# Mutating a nanobody against toxin ParE1/3/4

The target is toxin ParE1/3/4 from Sphingomonas: MTRSIWSASALADLGDIDRYFQDRSPDFARRVGASAIDAARLLADSPYLGPAFAGEIRKWSIRGTEYFILYRPVPDGVDIVRVMHSRRDTPHES

The starting nanobody, numbered sequentially along the chain: QVQLVESGGGLVQPGGRLRLSCAASGFTFSDYVMQWYRQSPGTERELVAAILNEDDGTDYGDSVKGRFTISRDNAKTTVYLEMNSLKPEDTATYYCSARYNSDRYWGRGTQVTVSS

Backbone model:
């Protein structure tokens, strides 16, 4: 039996997405969350499907959004490490 | 209308080979993760293989790793499963599956029987 375990950081990332879109596009935030959960289930069965990102961490882009999952294969599935936005237009602090 | 049509199943002796094909239509094939699952009577479906792209992104169930190879041809909208060194334990109905976020489609399956 395979499993997906969500880190505190990944759960916080989902919470941040929900809060950001609550008054803007709550349906979009719901789709990101649902798609992330579905991706975690896919990756639990196919841990090496996503491309390598750094060390043991692999990346999975959530289709139809600007978000991606960082995750780690483990013996019985995956650990979900982060859910992050693929584009960063925050200026460099200078 | 989404369709996934498997073919290439059959009866084969232990140690034999088969190649399964799954012809897909009704969706943008290159956008979907393609998978093979199998199911024996009294068991749950289990992942056999998954493929993201033609040249990248594959994974396999532990029991078939090194013996089975998944591939896809986006121009022909077809996914393949090359099965080598077949064992009686590989006897199952093999299902093609397509997945994009929460969307998932299944084929009707093709029977593979490995027996003396």
């Amino acid at each position: 039996m395979t499993r997906s375990i969500w880190s505190a950081s990944a759960l916080a990332d989902l919470g941040d997405i929900d809060r950001y879109f609550q008054d803007r596009s709550p349906d979009f935030a719901r789709r990101v969350g649902a798609s992330a959960i579905d991706a975690a289930r896919l990756l639990a069965d196919s841990p090496y499907l996503g491309p390598a990102f750094a060390g043991e961490i692999r990346k999975w882009s959530i289709r139809g959004t600007e978000y991606f999952i960082l995750y780690r294969p483990v013996p019985d599935g995956v650990d979900i490490v982060r859910v992050m936005h693929s584009r960063r237009d925050t200026p460099h602090e200078s | 209308q989404v369709q996934l049509v498997e073919s290439g199943g059959g009866l084969v002796q232990p140690g034999g080979r088969l190649r399964l094909s799954c012809a897909a239509s009704g969706f943008t094939f290159s956008d979907y993760v393609m998978q093979w699952y199998r199911q024996s009577p009294g068991t749950e479906r289990e992942l056999v293989a998954a493929i993201l792209n033609e040249d990248d992104g594959t994974d396999y169930g532990d029991s078939v790793k090194g013996r089975f190879t998944i591939s896809r041809d986006n121009a022909k909208t077809t996914v393949y499963l090359e099965m080598n060194s077949l064992k009686p334990e590989d006897t199952a109905t093999y299902y093609c599956s397509a997945r994009y976020n929460s969307d998932r489609y299944w084929g009707r399956g093709t029977q593979v029987t490995v027996s003396s």

All structures and outcomes here are computed predictions, unverified by experiment.

## 1. G57S+N101F

Q: What happens when G57S+N101F changes CDR2 and CDR3 of the starting design?

A: The candidate underperforms in silico, so the starting design remains the incumbent. Binder Gly57 only grazes target Leu49, while binder Asn101 rests against target Arg63 and hydrogen-bonds to its backbone. The mutant cannot be placed reliably on the target. Phenylalanine lacks asparagine's hydrogen-bonding amide, which may matter, but neither mutation is tested alone.

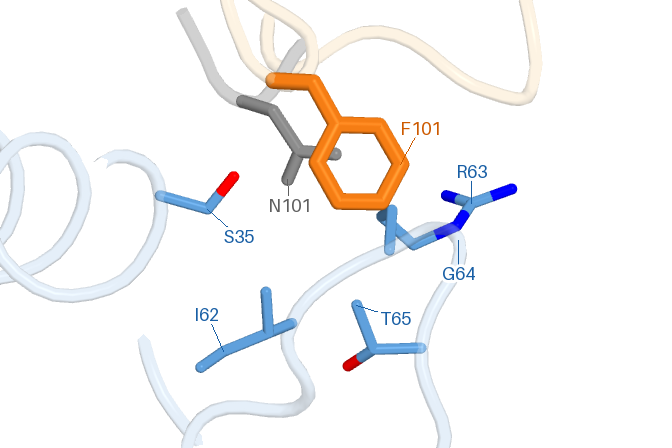
N101F, laid onto the earlier design's pose near target Ser35, Ile62 and Arg63, with the old side chain gray, the new one orange and target residues blue. Only one of the repeated predictions is pictured each time, with dashes for its possible hydrogen bonds; the description keeps to bonds found in a majority of the models.

## 2. R99A+N101G

Q: How does trimming two CDR3 side chains with R99A+N101G turn out?

A: It comes out behind in the prediction and is dropped. Binder Arg99 lies against Leu42 in the target's helix and hydrogen-bonds to the backbone of Asp38, while binder Asn101 holds target Arg63. Alanine and glycine offer little to replace those contacts, which plausibly explains why no dependable binding arrangement emerges.

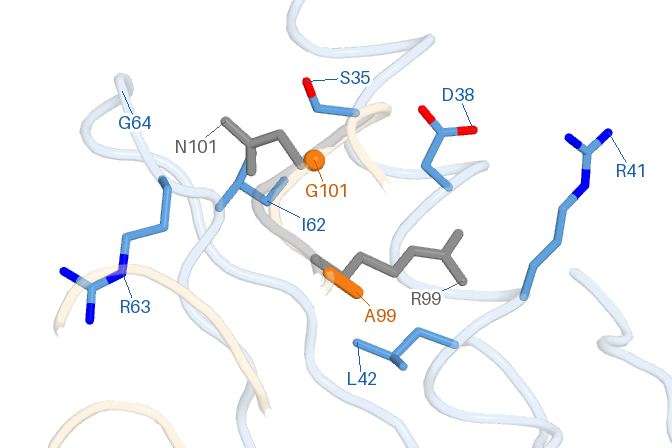
R99A+N101G near target Asp38, Leu42 and Arg63.

## 3. L52D

Q: What does L52D, a negative charge in CDR2, do?

A: This candidate outperforms the incumbent by a wide margin in silico and replaces it. Binder Asp52 sits against target Leu49 and Trp60, just as leucine does, and neighboring binder Asn53 gains a hydrogen bond to target Arg63. A shorter, acidic side chain may suit the edge of this hydrophobic patch because the positive arginine lies close by.

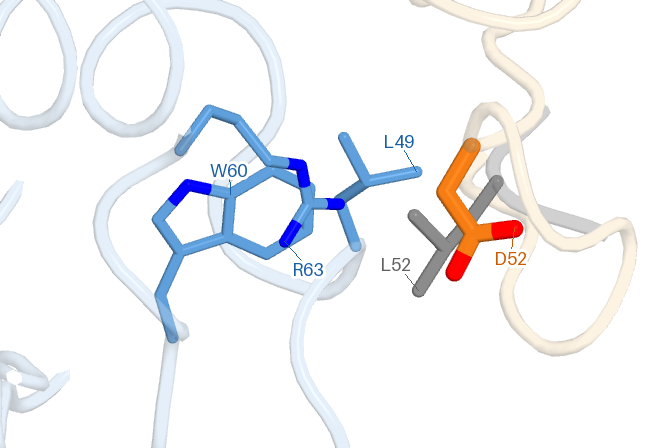
L52D beside target Leu49, Trp60 and Arg63.

## 4. Q35Y

Q: How does Q35Y, an aromatic ring in CDR1, compare?

A: The prediction puts it behind, and Gln35 stays. Both glutamine and tyrosine merely brush target Leu42 and Ser46. Elsewhere, binder Val33 loses contact with target Leu42, and framework Tyr37 loses its hydrogen bond to target Asp45. The ring seems to disturb its neighbors while adding nothing itself.

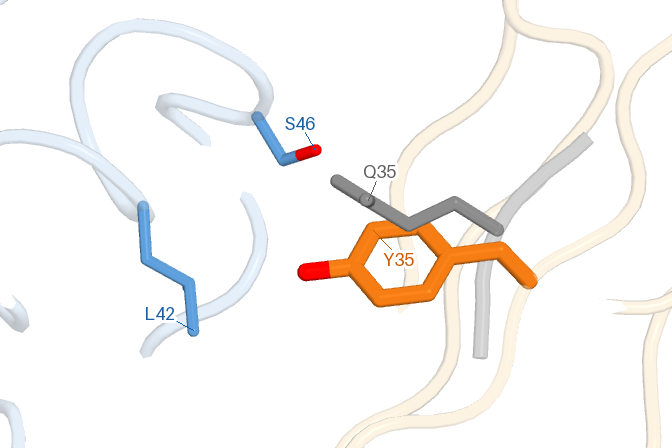
Q35Y near target Leu42 and Ser46.

## 5. Y100Q+N101Y

Q: What if Y100Q+N101Y moves the CDR3 tyrosine along by one position?

A: The candidate underperforms heavily in silico and is discarded. Binder Tyr100 lies against target Arg63, which Gln100 hardly reaches. At position 101, the incumbent's asparagine touches target Asp38, whereas tyrosine meets Ser35, Ile62 and Arg63 and hydrogen-bonds to the backbones of Arg63 and Gly64. More contacts need not mean a better design: losing the ring at 100 may outweigh them.

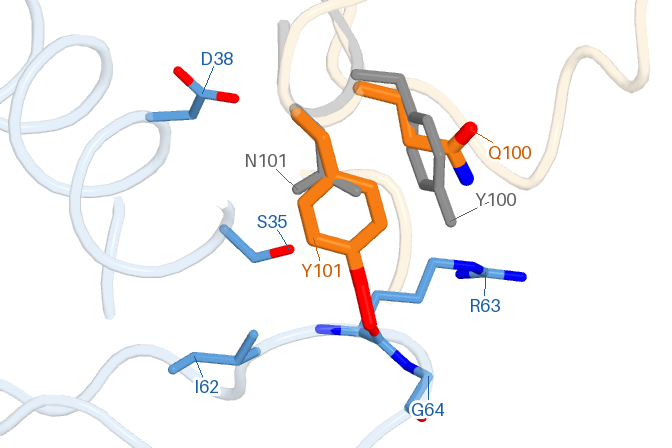
Y100Q+N101Y with target Ser35, Asp38, Ile62, Arg63 and Gly64.

## 6. Y100L+N101K

Q: How do leucine and lysine fare at those positions, in Y100L+N101K?

A: They come out far behind in the prediction, leaving the incumbent unchanged. Binder Leu100 has no lasting contact to replace the tyrosine's with target Arg63. Binder Lys101 touches target Asp38, as asparagine does, but forms no salt bridge. A flat aromatic ring may suit arginine's planar, charged end better than leucine can, though the paired mutation leaves this uncertain.

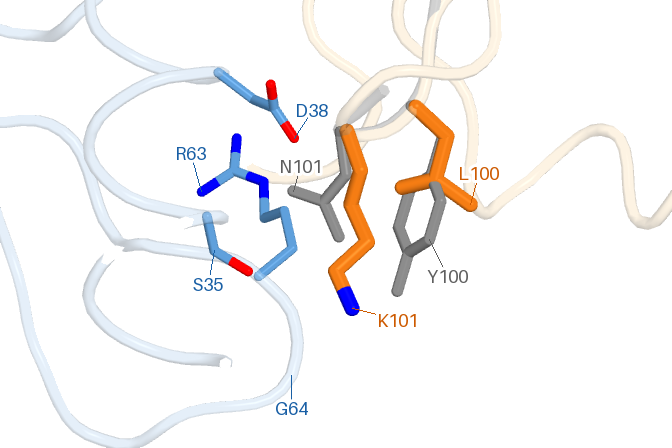
Y100L+N101K near target Asp38 and Arg63.

## 7. D59G

Q: What follows when D59G removes a CDR2 side chain?

A: The result is a large setback in silico, and Asp59 is retained. This binder aspartate nestles against Ser46 and Tyr48 in a target loop and hydrogen-bonds to the Tyr48 backbone. With glycine, the model finds no convincing placement for the binder. Since only one residue changes, Asp59 looks like an anchor, its carboxylate well suited to accept a backbone hydrogen bond.

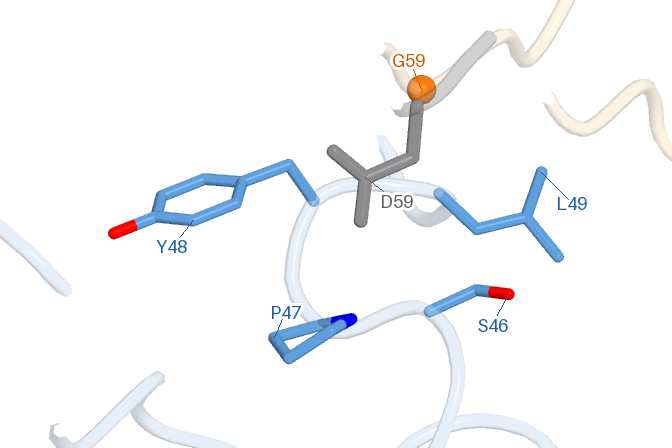
D59G at the target loop from Ser46 to Leu49.

## 8. G57W

Q: What is the effect of G57W, which puts the largest side chain into CDR2?

A: The candidate underperforms in silico and is set aside. Binder Gly57 skims target Leu49, while tryptophan reaches target Pro51. Aromatic rings often pair well with proline, so the contacts do not explain the decline. The binder's loop may accommodate such bulk poorly.

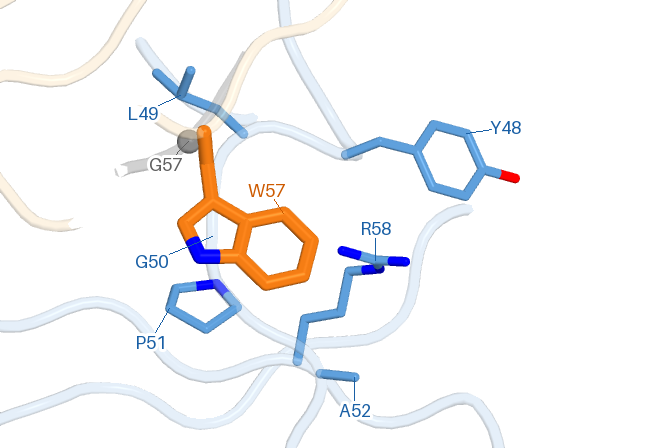
G57W near target Leu49, Gly50 and Pro51.

## 9. I51T+N53Y

Q: Where does the CDR2 pair I51T+N53Y land?

A: It lands behind the incumbent in the prediction and is not kept. Binder position 51 stays marginal to target Leu49. Binder Tyr53 exchanges asparagine's hydrogen bond to target Arg63 for contact with Trp60 and Arg63. Binder Asp31 gains a salt bridge to that arginine, but binder Tyr37 loses its hydrogen bond to target Asp45. The trade seems unfavorable, although Thr51 could also unsettle the nanobody's own fold.

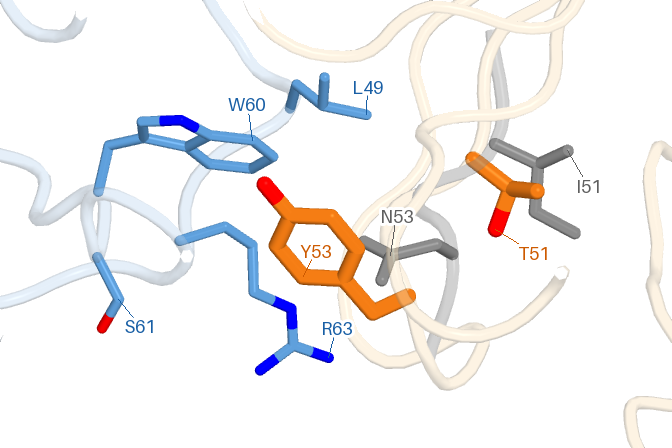
I51T+N53Y with target Leu49, Trp60 and Arg63.

## 10. R99D+N101T

Q: How does R99D+N101T, which reverses a CDR3 charge, perform?

A: It underperforms in silico, so the incumbent stands. Binder Arg99 now stretches along target Arg41 and Leu42 and forms a salt bridge with Asp45. Aspartate scarcely reaches Leu42. Binder Thr101 only brushes target Ser35 and Asp38, loosening asparagine's contact with the latter. A short acid probably fits poorly beside a leucine and two aspartates, though the threonine may share the cost.

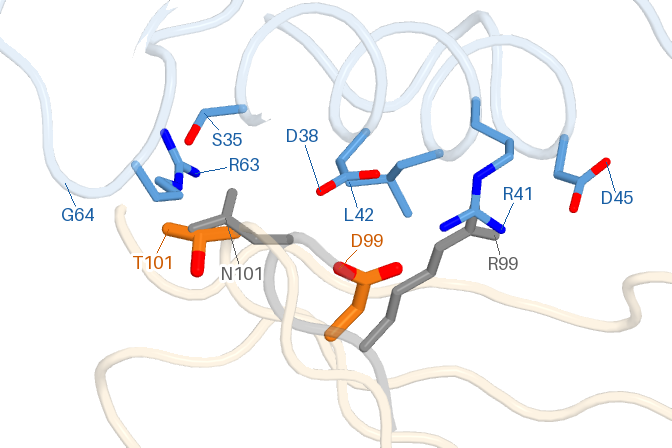
R99D+N101T near target Ser35, Asp38, Arg41, Leu42 and Asp45.

## 11. N53D

Q: What comes of N53D, turning a CDR2 amide into an acid?

A: This one comes out ahead in the prediction and becomes the incumbent, with Asp52 carried along. Binder Asn53 hydrogen-bonds to target Arg63, yet Asp53 makes no persistent contact with the target. Direct contacts therefore do not account for the gain. Extra negative charge near the arginine may help through longer-range attraction.

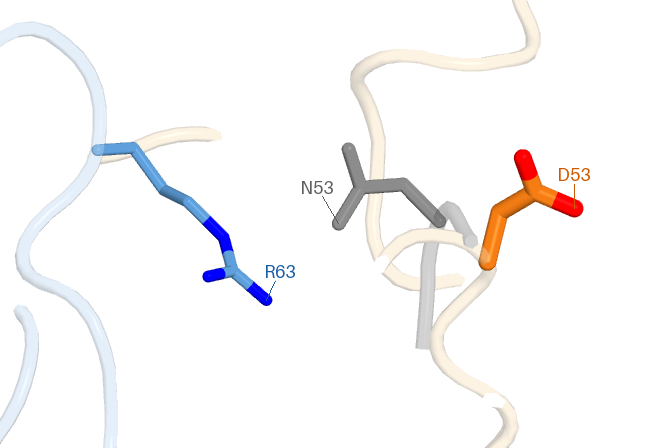
N53D near target Arg63.

## 12. N101Y+S102L

Q: What results from enlarging two CDR3 residues with N101Y+S102L?

A: The candidate falls far behind in the prediction and is dropped. In the incumbent, binder Asn101 hydrogen-bonds to the target's Arg63 backbone, and binder Ser102 uses its own backbone to bond to target Asp38. Those bonds give way: Tyr101 hydrogen-bonds to target Arg31 and also meets Ser35, Arg63 and Gly64, while Leu102 touches Ala34.

Binder Asp53 and Arg99 gain salt bridges to target Arg63 and Asp38, respectively. However, binder Glu54 loses its contact and salt bridge with Arg63, and binder Val33 leaves target Leu49. The added bulk apparently shifts the wider interface.

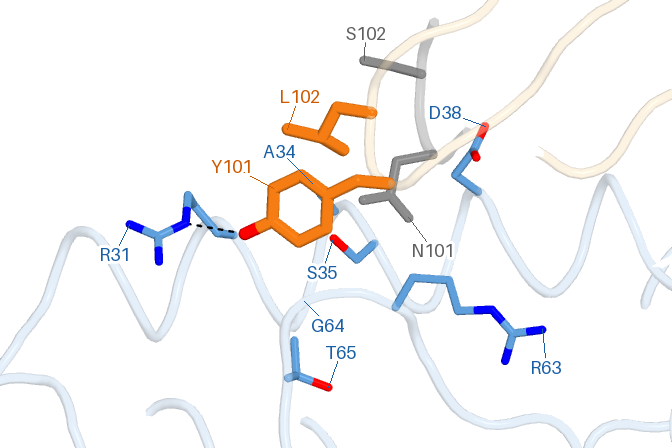
N101Y+S102L with target Arg31, Ala34, Ser35, Asp38 and Arg63.

## 13. N101T+S102I

Q: And what about branched side chains there, with N101T+S102I?

A: In silico, the pair underperforms by a large margin, and neither mutation is kept. Binder Thr101 touches target Arg63 and binder Ile102 touches target Asp38, but both earlier hydrogen bonds vanish. Binder Arg99 gains a salt bridge to Asp38, evidently without compensating. Losing Asn101 is a plausible cause, as is placing a greasy isoleucine against a charged residue.

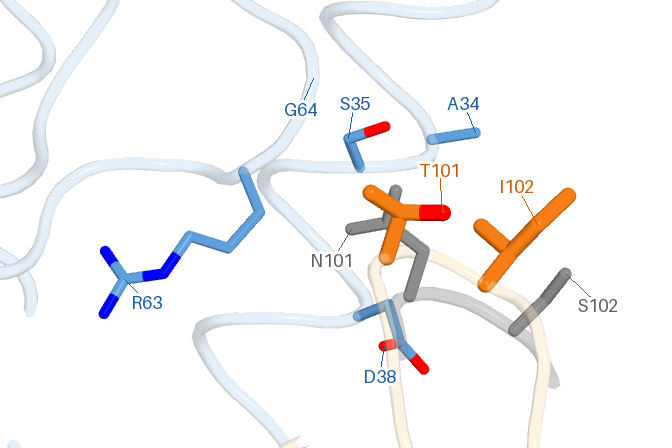
N101T+S102I near target Asp38 and Arg63.

## 14. D59R

Q: How does the CDR2 charge reversal D59R play out?

A: The prediction places it far behind, and the incumbent holds. Binder Asp59 fits against target Ser46 and Tyr48, bonding to the latter's backbone, whereas the arginine mutant has no well-defined position on the target. Arginine is long and its side chain donates hydrogen bonds. Together with the glycine result, this suggests the site wants a compact acceptor.

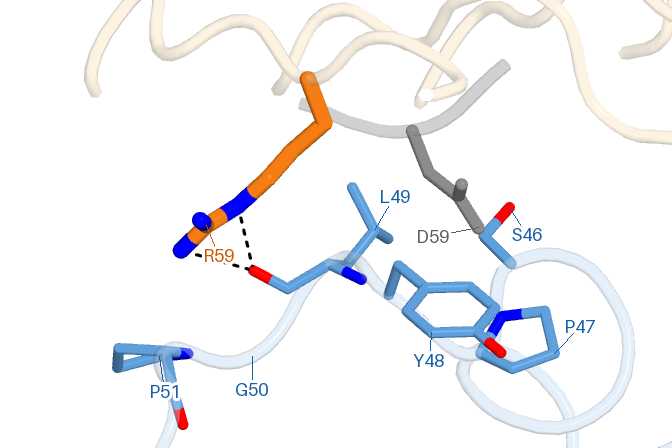
D59R beside target Ser46, Pro47, Tyr48 and Leu49.

## 15. D52S+G57N

Q: What happens with two small polar residues in CDR2, D52S+G57N?

A: The candidate outperforms the incumbent in silico, and both mutations carry forward. Binder Ser52 keeps aspartate's contacts with target Leu49 and Trp60 but gives up the salt bridge Asp52 now makes with Arg63. Binder Asp53 forms one instead. Binder Asn57 hydrogen-bonds to the backbone of Leu49, a residue glycine only grazes.

Binder Ala50 also gains contact with target Leu49, while binder Asp55 leaves target Pro51. The new backbone bond may help, but the two mutations cannot be credited separately. Position 52 apparently needs no charge once Asp53 is present.

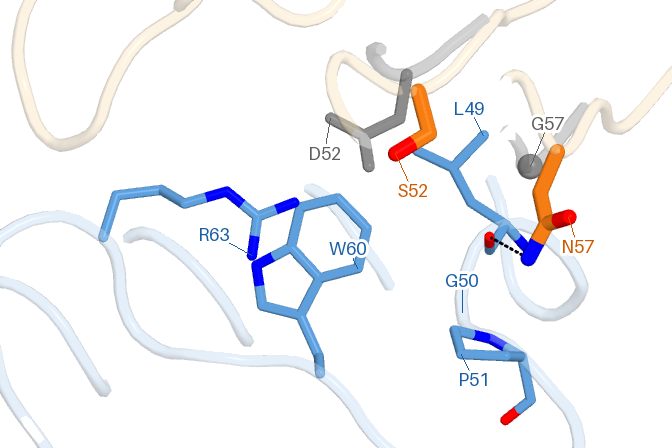
D52S+G57N with target Leu49, Pro51, Trp60 and Arg63.

## 16. D59T+N101E

Q: How does D59T+N101E, spanning CDR2 and CDR3, compare?

A: It underperforms severely in silico and is discarded. Binder Asp59 and Asn101 hydrogen-bond to the target backbone at Tyr48 and Arg63, respectively, and with both replaced the model cannot settle on a complex. The other mutations at 59 suggest threonine could be enough to cause this, but the glutamate's share is unknown.

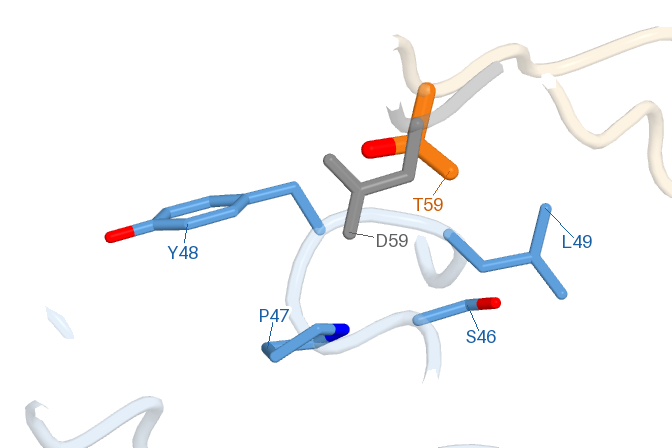
D59T at target Ser46, Pro47, Tyr48 and Leu49.

## 17. R99M+S102T

Q: What does R99M+S102T do in CDR3?

A: It comes out ahead in the prediction and takes over as incumbent. Binder Arg99 touches target Leu42 at this stage, and Met99 lies against both Leu42 and Asp38. Binder Thr102 contacts target Ala34 in place of serine's backbone hydrogen bond to Asp38. Binder Asn101 gains close contact with target Arg63, while binder Val33 loses target Leu49 and binder Ser52 loses target Trp60. Methionine's flexible, nonpolar chain may suit the helix surface, though threonine could contribute too.

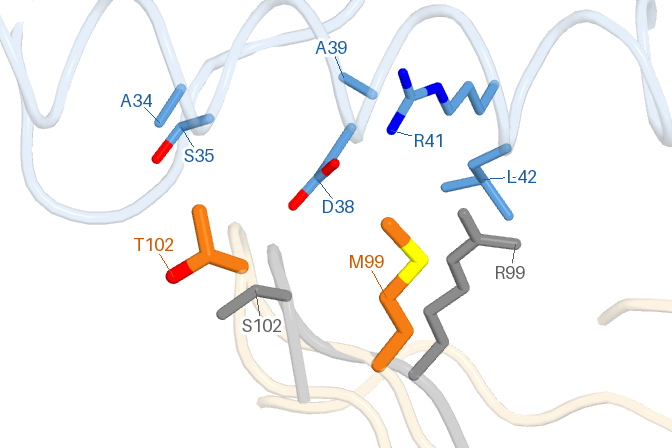
R99M+S102T against target Ala34, Asp38 and Leu42.

## What this target wants from a binder

The best design overall carries L52S+N53D+G57N+R99M+S102T. It comes out far ahead of the start in the prediction, with a confidently modelled interface.

Its sequence is: QVQLVESGGGLVQPGGRLRLSCAASGFTFSDYVMQWYRQSPGTERELVAAISDEDDNTDYGDSVKGRFTISRDNAKTTVYLEMNSLKPEDTATYYCSAMYNTDRYWGRGTQVTVSS

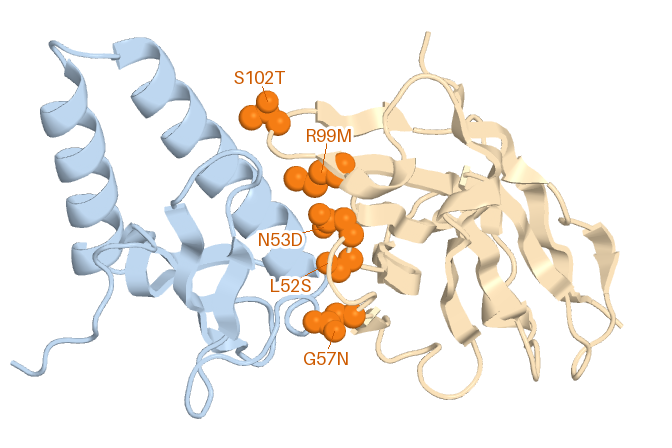
The final complex, with the target pale blue, the binder pale orange and side chains that differ from the start as orange spheres.

At the target's Ser46 to Leu49 loop, the predictions favor compact polar residues that bond to the backbone: binder Asp59 above all, and probably Asn57. Small binder residues, Ala50 and Ser52, sit against target Leu49, while binder Val33 covers target Leu42 and Trp60.

Around target Arg63, they favor acids at binder 53 and 54, an aromatic ring at 100 and asparagine at 101. Every candidate replacing Tyr100 or Asn101 falls behind, although each carries a second mutation.

Along the target's helix, they favor a long, flexible side chain at binder 99, such as methionine, and a small one at 102, such as threonine, with framework Tyr37 and Leu47 meeting target Asp45.

The predictions argue against replacing Asp59, returning to leucine at 52, or putting bulky rings at 35 or 57. With less certainty, they also disfavor short residues at 99 and large hydrophobic ones at 102.